Side-chain substitutions in a minibinder against flagellar protein FliT

The starting design is a 64-residue minibinder of two helices, which lays the first along the helices of its target, the flagellar protein FliT from Rhodovibrio. All structures and effects described here are computed predictions, without experimental confirmation.

Target sequence: MTASSTDSAIDTRLDDLLAEARGIENALAAGHEQDATELETGIQNICTDIAALPRESARTYLPRLQDLTDALDRISGTMRGRLDGLSAELKQHGARKTAVRAYGKAGSTSSTPTGRR

Starting binder sequence: QDKKILKLRIREIIILLLKALIKFLQDYLKNDPDDDPEPFKPLLVMLRAYRKMLKKILKDEKKK

The predicted pose of the binder on its target:
Amino acid sequence: MTASSTDSAIDTRLDDLLAEARGIENALAAGHEQDATELETGIQNICTDIAALPRESARTYLPRLQDLTDALDRISGTMRGRLDGLSAELKQHGARKTAVRAYGKAGSTSSTPTGRR
Amino acid sequence: QDKKILKLRIREIIILLLKALIKFLQDYLKNDPDDDPEPFKPLLVMLRAYRKMLKKILKDEKKK
């Protein structure tokens, strides 16, 4: 079992990381908090181990590294959406209400925009 | 609600750093061997610095 275990171990670790990333994405989309520490540590370790392989062997993992990048992009997109929504709600409750009232009055004072030099 | 936004922002930054790490590895593997024979040292330094940052952020949140 040890003769090909290096490739099997890395493939299994990649599968586990991708499954964990999917779980984190789903939890974030459902509004839950998820601890990403194991994913973060696992990606650091797998990159270190792949970088230590002979280049020919390491190159075989390029498509799987792209799979990890795509999974992280999905998590980032979900996090960005939640951050944008929370930030917009806070700004809309306070600042937009005040600004609209102020602009309504200012807009009616420019009755002669070109005549005003 | 402020702490929730802060945690999400910290996690977003961590994800971006991890994507950058993977990108460096991909570029290293695709490069001609004669260009830069030892790009993995910067990767290792970045990995260690990243772990230190995570521990500091978690300690700071735990204390306050």

Early in the first helix, binder I5 and L8 meet target L86 and L83. In the middle, binder I15 rests against target L72, I75 and M79, flanked by salt bridges from binder E12 to target R80 and binder K19 to target D73. Further on, binder L25 and L29 cover a largely nonpolar stretch that includes target I50, A58, L62 and L65. This design is the first lead.

The complex with the L29M/L54H mutant is predicted to be far looser than with the current lead. Binder L29 had fitted against target A58 and L62, whereas binder L54 had no stable contact. The mutant cannot be placed reliably on FliT. Flexible methionine may fill the site less well, but its effect cannot be separated from that of histidine.

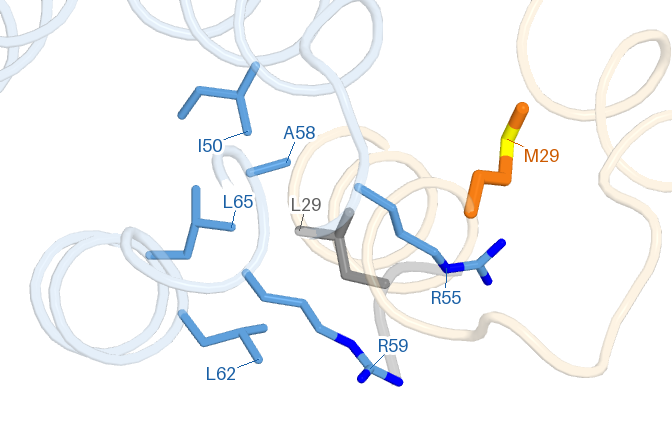
L29M overlaid on the earlier pose near target A58, R59 and L62, with the old side chain gray, the new one orange and target residues blue. The close-ups each come from a single predicted structure, whose polar contacts are dashed; the text goes by what most predictions agree on, which may be fewer bonds.

With I14L/R51K built in, FliT is expected to find the binder a largely unchanged partner. Leucine lies against target E40 just as isoleucine did. Binder K51 forms hydrogen bonds to target T41 and Q44, which arginine only grazed, yet these bring no evident advantage and the lead stays as it is.

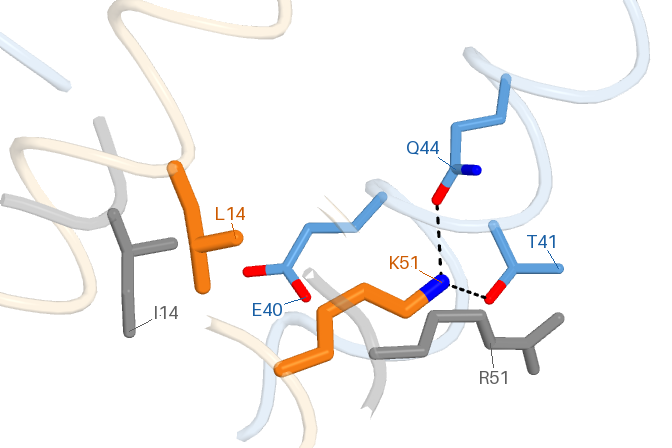
R51K and I14L beside target E40, T41 and Q44, with the old binder overlaid on the new pose.

The predicted affinity of R11L/L21F/K30Y/Y50H comes out far behind that of the current lead, and no dependable binding position emerges. Leucine cannot reproduce the hydrogen bond from binder R11 to the backbone of target Q34, and phenylalanine may crowd target Q44 and C47, where binder L21 sat. Binder K30 had engaged target R59 and L62, while binder Y50 had no regular partner.

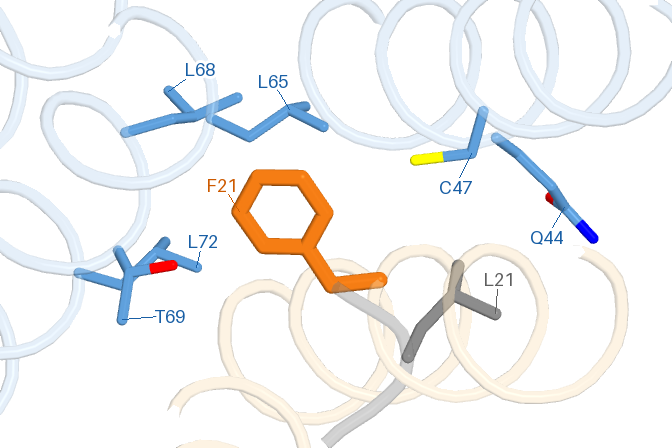
L21F among target Q44, C47, L65 and L68.

K30Y/Y50V leaves modelled binding about the same and is not retained. Binder Y30 still leans on target L62, and the backbone hydrogen bond to target R59 passes to binder N31. Valine, like the tyrosine it replaces, makes no lasting contact. K30Y alone therefore seems unlikely to explain the previous mutant's large loss.

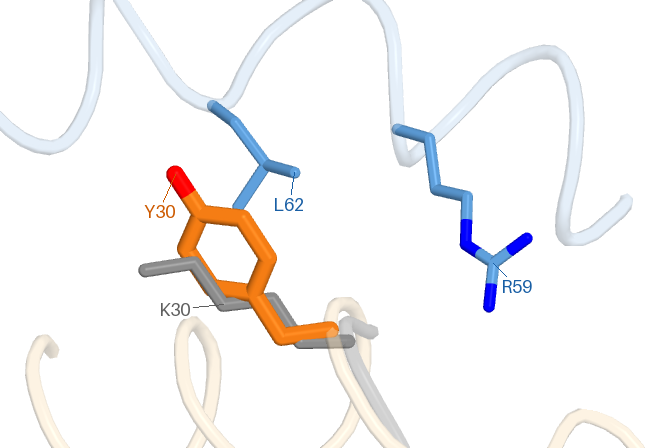
K30Y beside target R59 and L62.

The binder bearing K4L/R11F/K19R/L54D is predicted to form a looser complex than the current lead. Binder F11 trades the hydrogen bond to target Q34 for packing around target A36, L39 and I75. Binder R19 keeps the salt bridge to target D73, and D54 has no steady partner. The binder shifts, so that its L4 and I5 meet target L83 in place of L8 and R9. The added nonpolar contact may come at the cost of the original alignment.

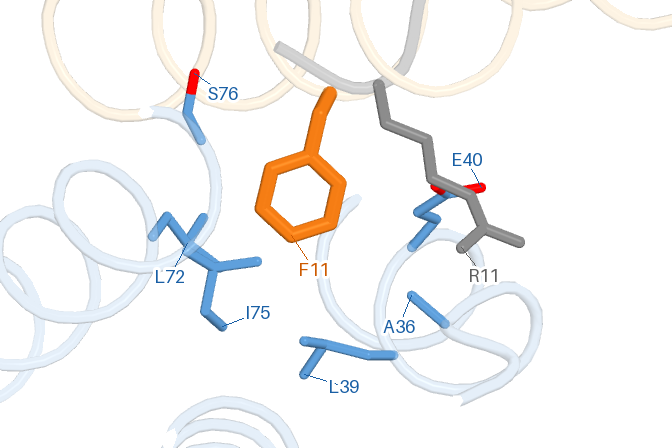
R11F near target A36, L39, E40, L72 and I75, with the old binder overlaid on the new pose.

If E12D/I14R is introduced, FliT is expected to find the binder a looser partner. Binder R14 gains a salt bridge to target E40, but the shorter D12 loses the one to target R80 and rests on target M79. The contacts alone do not show why this exchange is unfavorable.

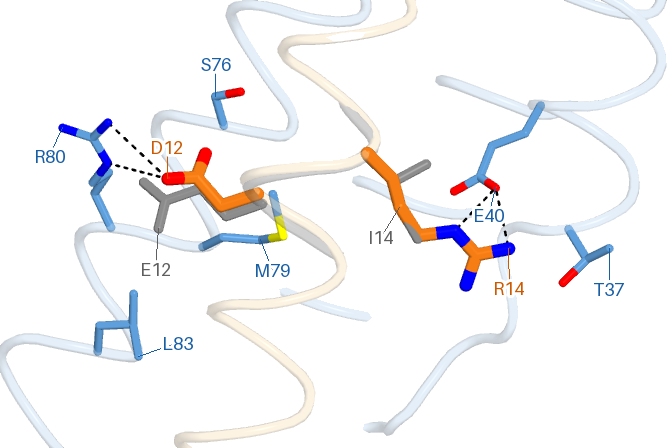
E12D and I14R with target E40, M79 and R80.

Set against the current lead, the computed affinity of Y50K/L54Y falls far behind. Neither original residue engaged FliT steadily. The binder now docks differently, with its K50 pairing with target D73 and its Y54 hydrogen bonding to the same aspartate. The second helix thus claims a surface that the first had used, apparently a poor trade.

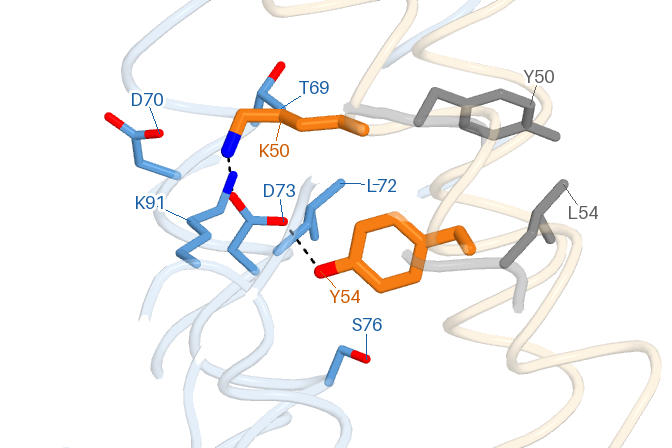
Y50K and L54Y near target T69, D73 and S76, with the old binder overlaid on the new pose.

L18N/Q26H/L44F/L47V leaves predicted binding essentially unchanged. Binder N18 adds a hydrogen bond to target Q44, and binder F44 settles against target C47 and T48. Meanwhile, binder H26 lacks the bond to target Q66, and the smaller V47 scarcely reaches target Q44. Gains and losses plausibly cancel, and the starting design remains the lead.

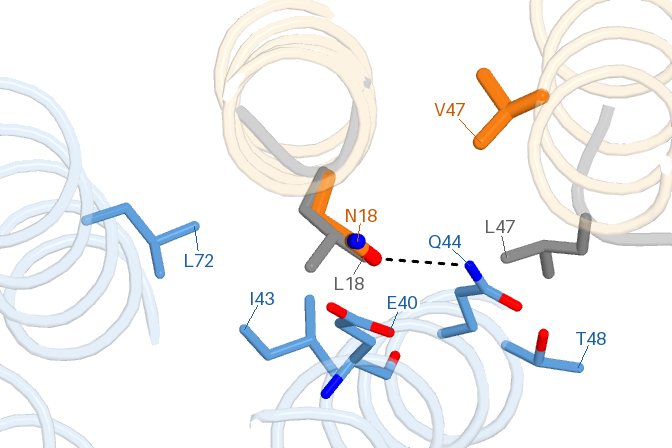
L18N and L47V near target E40, I43, Q44 and T48.

The complex with R11A/Y28S is predicted to be much looser, and its geometry is uncertain. Alanine removes the side chain that reached target Q34 and M79. Binder Y28 had bonded to target R55 through its backbone, which serine could also do, so any cost of losing the ring may lie in how it supports the end of the helix.

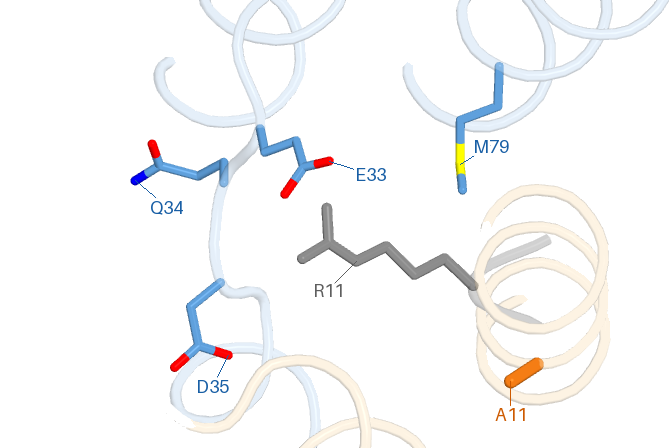
R11A overlaid on the earlier pose near target E33, Q34, D35 and M79.

Given I22A/L43F, FliT is expected to find the binder a tighter partner, and this mutant becomes the current lead. The immediate contacts do not explain the gain. Binder I22 had packed against target I43, L65 and L68, whereas alanine only brushes target C47 and T69, and binder F43 has no stable contact. Elsewhere, binder L8, L16 and L18 pick up target M79, S76 and Q44, respectively. A smaller residue in mid-helix may let its neighbors settle better, although neither substitution is tested alone.

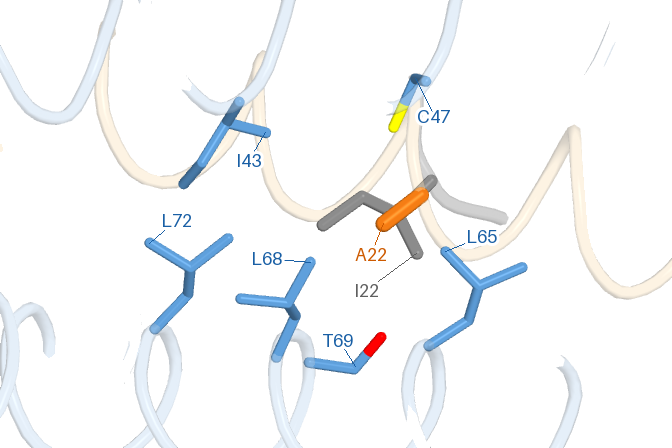
I22A among target I43, C47, L65, L68 and T69.

The modelled affinity of I5V/L8S/I15F/L21M comes out behind that of the new lead. Binder F15 extends to target A36, L39 and E40, but the other positions give ground. Serine largely abandons the packing of binder L8 against target M79, R82 and L83, valine loses target L90, and methionine loses target Q44. Extra bulk in the middle seems not to compensate for thinner coverage at the start of the helix.

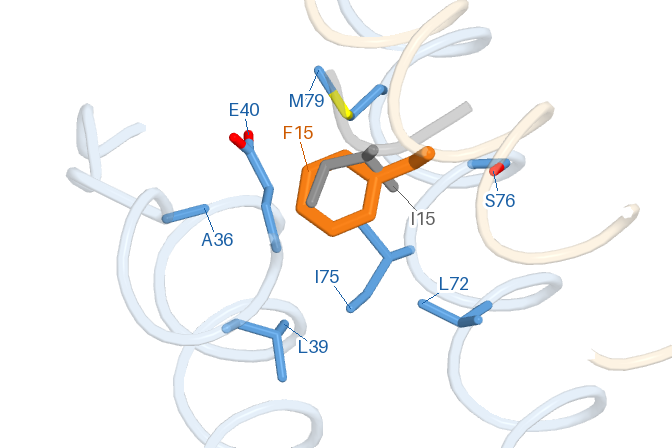
I15F among target A36, L39, E40, L72, I75 and M79.

I14Y/L47T weakens predicted binding. Both new hydroxyl groups hydrogen bond to target Q44, against which binder L47 had packed. However, binder R48, R51 and K55 lose their contacts with target T48, E40 and T37. The new bonds, which must compete with water, may be worth less than what the second helix gives up.

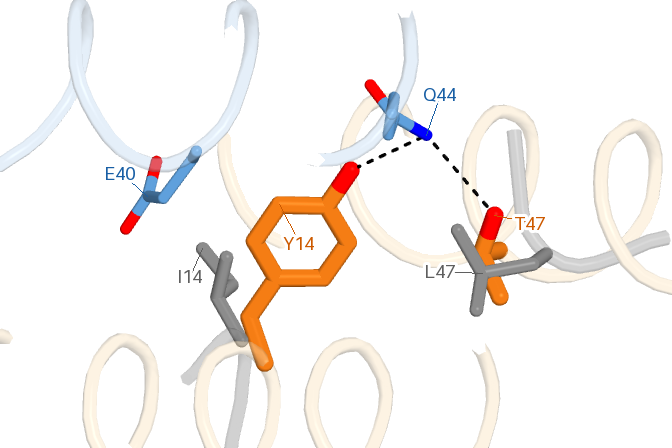
I14Y and L47T beside target E40 and Q44.

The D2L/I14L/Y28N/L44I complex is predicted to be looser than that of the current lead. Binder L2 remains at the fringe near target L90, and L14 only skims target E40. Binder N28 loses the backbone hydrogen bond to target R55, and binder I44 loses its hold on target T48. Because I14L was tolerated earlier, the last two changes are the likelier causes, though neither is isolated.

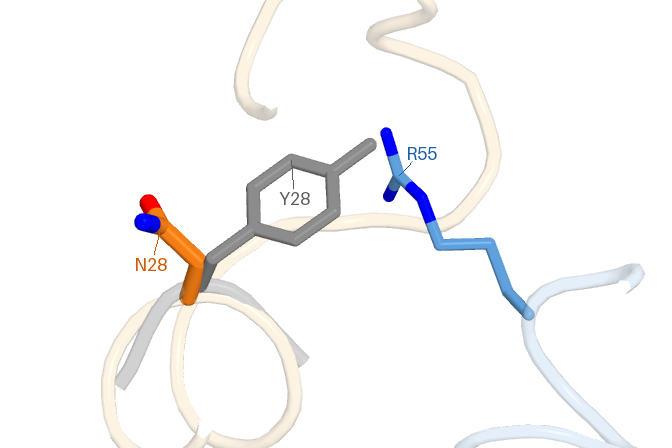
Y28N beside target R55.

With I15M/L18A/L29N/R51Y, the binder is expected to be a far looser partner, and it finds no convincing position on FliT. The substitutions alter the side chain facing target L72, I75 and M79, truncate the one on target I43, and put a polar amide by target A58 and L62. Tyrosine also removes the charge that paired binder R51 with target E40. Any of these could contribute.

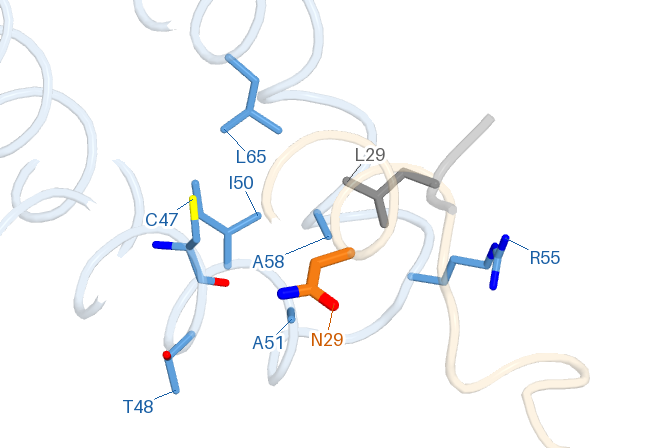
L29N overlaid on the earlier pose near target I50, R55, A58 and L65.

The computed affinity of E12R/L29I/P33G/L54R comes out ahead, and all four substitutions enter the current lead. Binder R54 forms a salt bridge with target E40, where leucine had no steady contact. Binder I29 preserves the packing on target A58 and L62 and extends it to R59, while G33 largely withdraws from target R55, which gains a bond to the backbone of binder P37. Binder R12 gives up the salt bridge to target R80 but hydrogen bonds to target S76 and lies along M79 and R80. These gains together appear to outweigh the closeness of two positive charges.

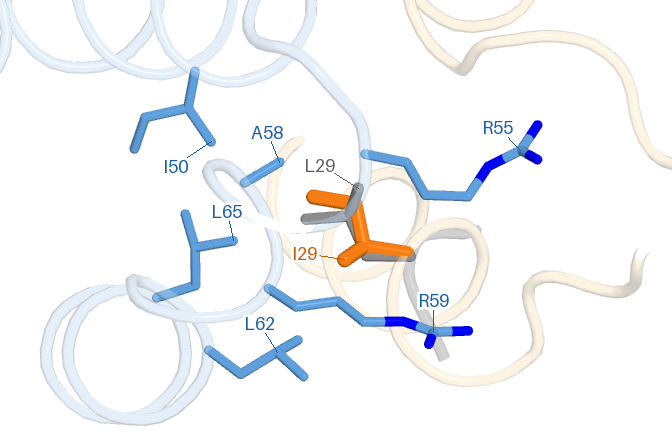
L29I among target I50, A58, R59, L62 and L65.

I29D/D36Y/F43Y/R54H greatly weakens predicted binding. Aspartate loses the contacts of binder I29, as might be expected of a charge at a nonpolar site. Binder Y36 lacks the backbone bond to target R55, and H54 lacks the salt bridge to target E40. In the lead, binder F43 has come to rest on target C47, T48 and A51, but the mutant docks differently and its Y43 hydrogen bonds to target D70.

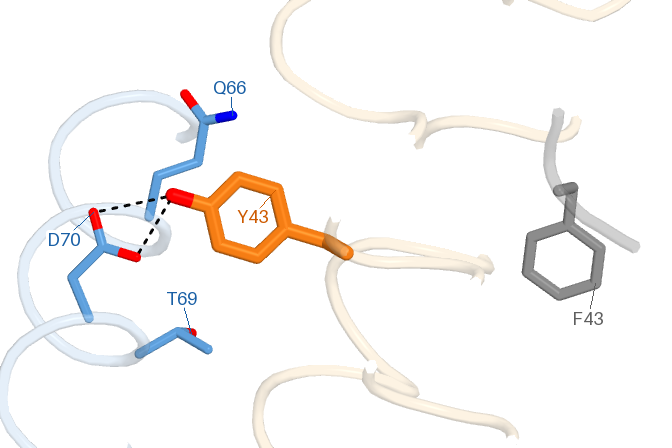
F43Y near target Q66, T69 and D70, with the old binder overlaid on the new pose.

The best design overall therefore carries E12R/I22A/L29I/P33G/L43F/L54R. It is predicted to bind far better than the starting design, with a confidently modelled interface.

Final binder sequence: QDKKILKLRIRRIIILLLKALAKFLQDYIKNDGDDDPEPFKPFLVMLRAYRKMRKKILKDEKKK

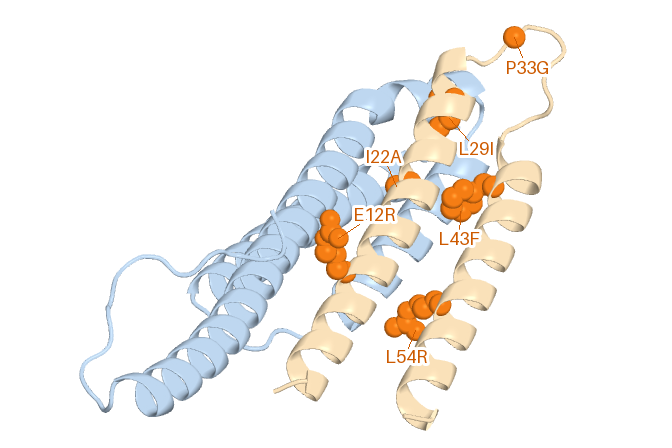
The final complex, with FliT pale blue, the binder pale orange and side chains that differ from the start as orange spheres.

The predictions favor an aliphatic stripe along the binder's first helix: I5 and L8 on the target stretch from M79 to L90, I15 on target L72, I75 and M79, L25 on target C47, I50 and L65, and leucine or isoleucine at position 29 on target A58 and L62. They also favor a small alanine at binder position 22 together with phenylalanine at 43. Polar contacts border this stripe, with binder R11 reaching the backbone of target Q34, R12 bonding to target S76, K19 and R54 pairing with target D73 and E40, and the binder's loop backbone meeting target R55.

Since every mutant combines substitutions, the cautions are inferences. Designs fare worse in prediction when they replace binder R11 or Y28, shrink I5 and L8, or put methionine, asparagine or aspartate at position 29. Additional hydrogen bonds to target Q44 bring no evident benefit, and new contacts that accompany a displaced first helix are disfavored.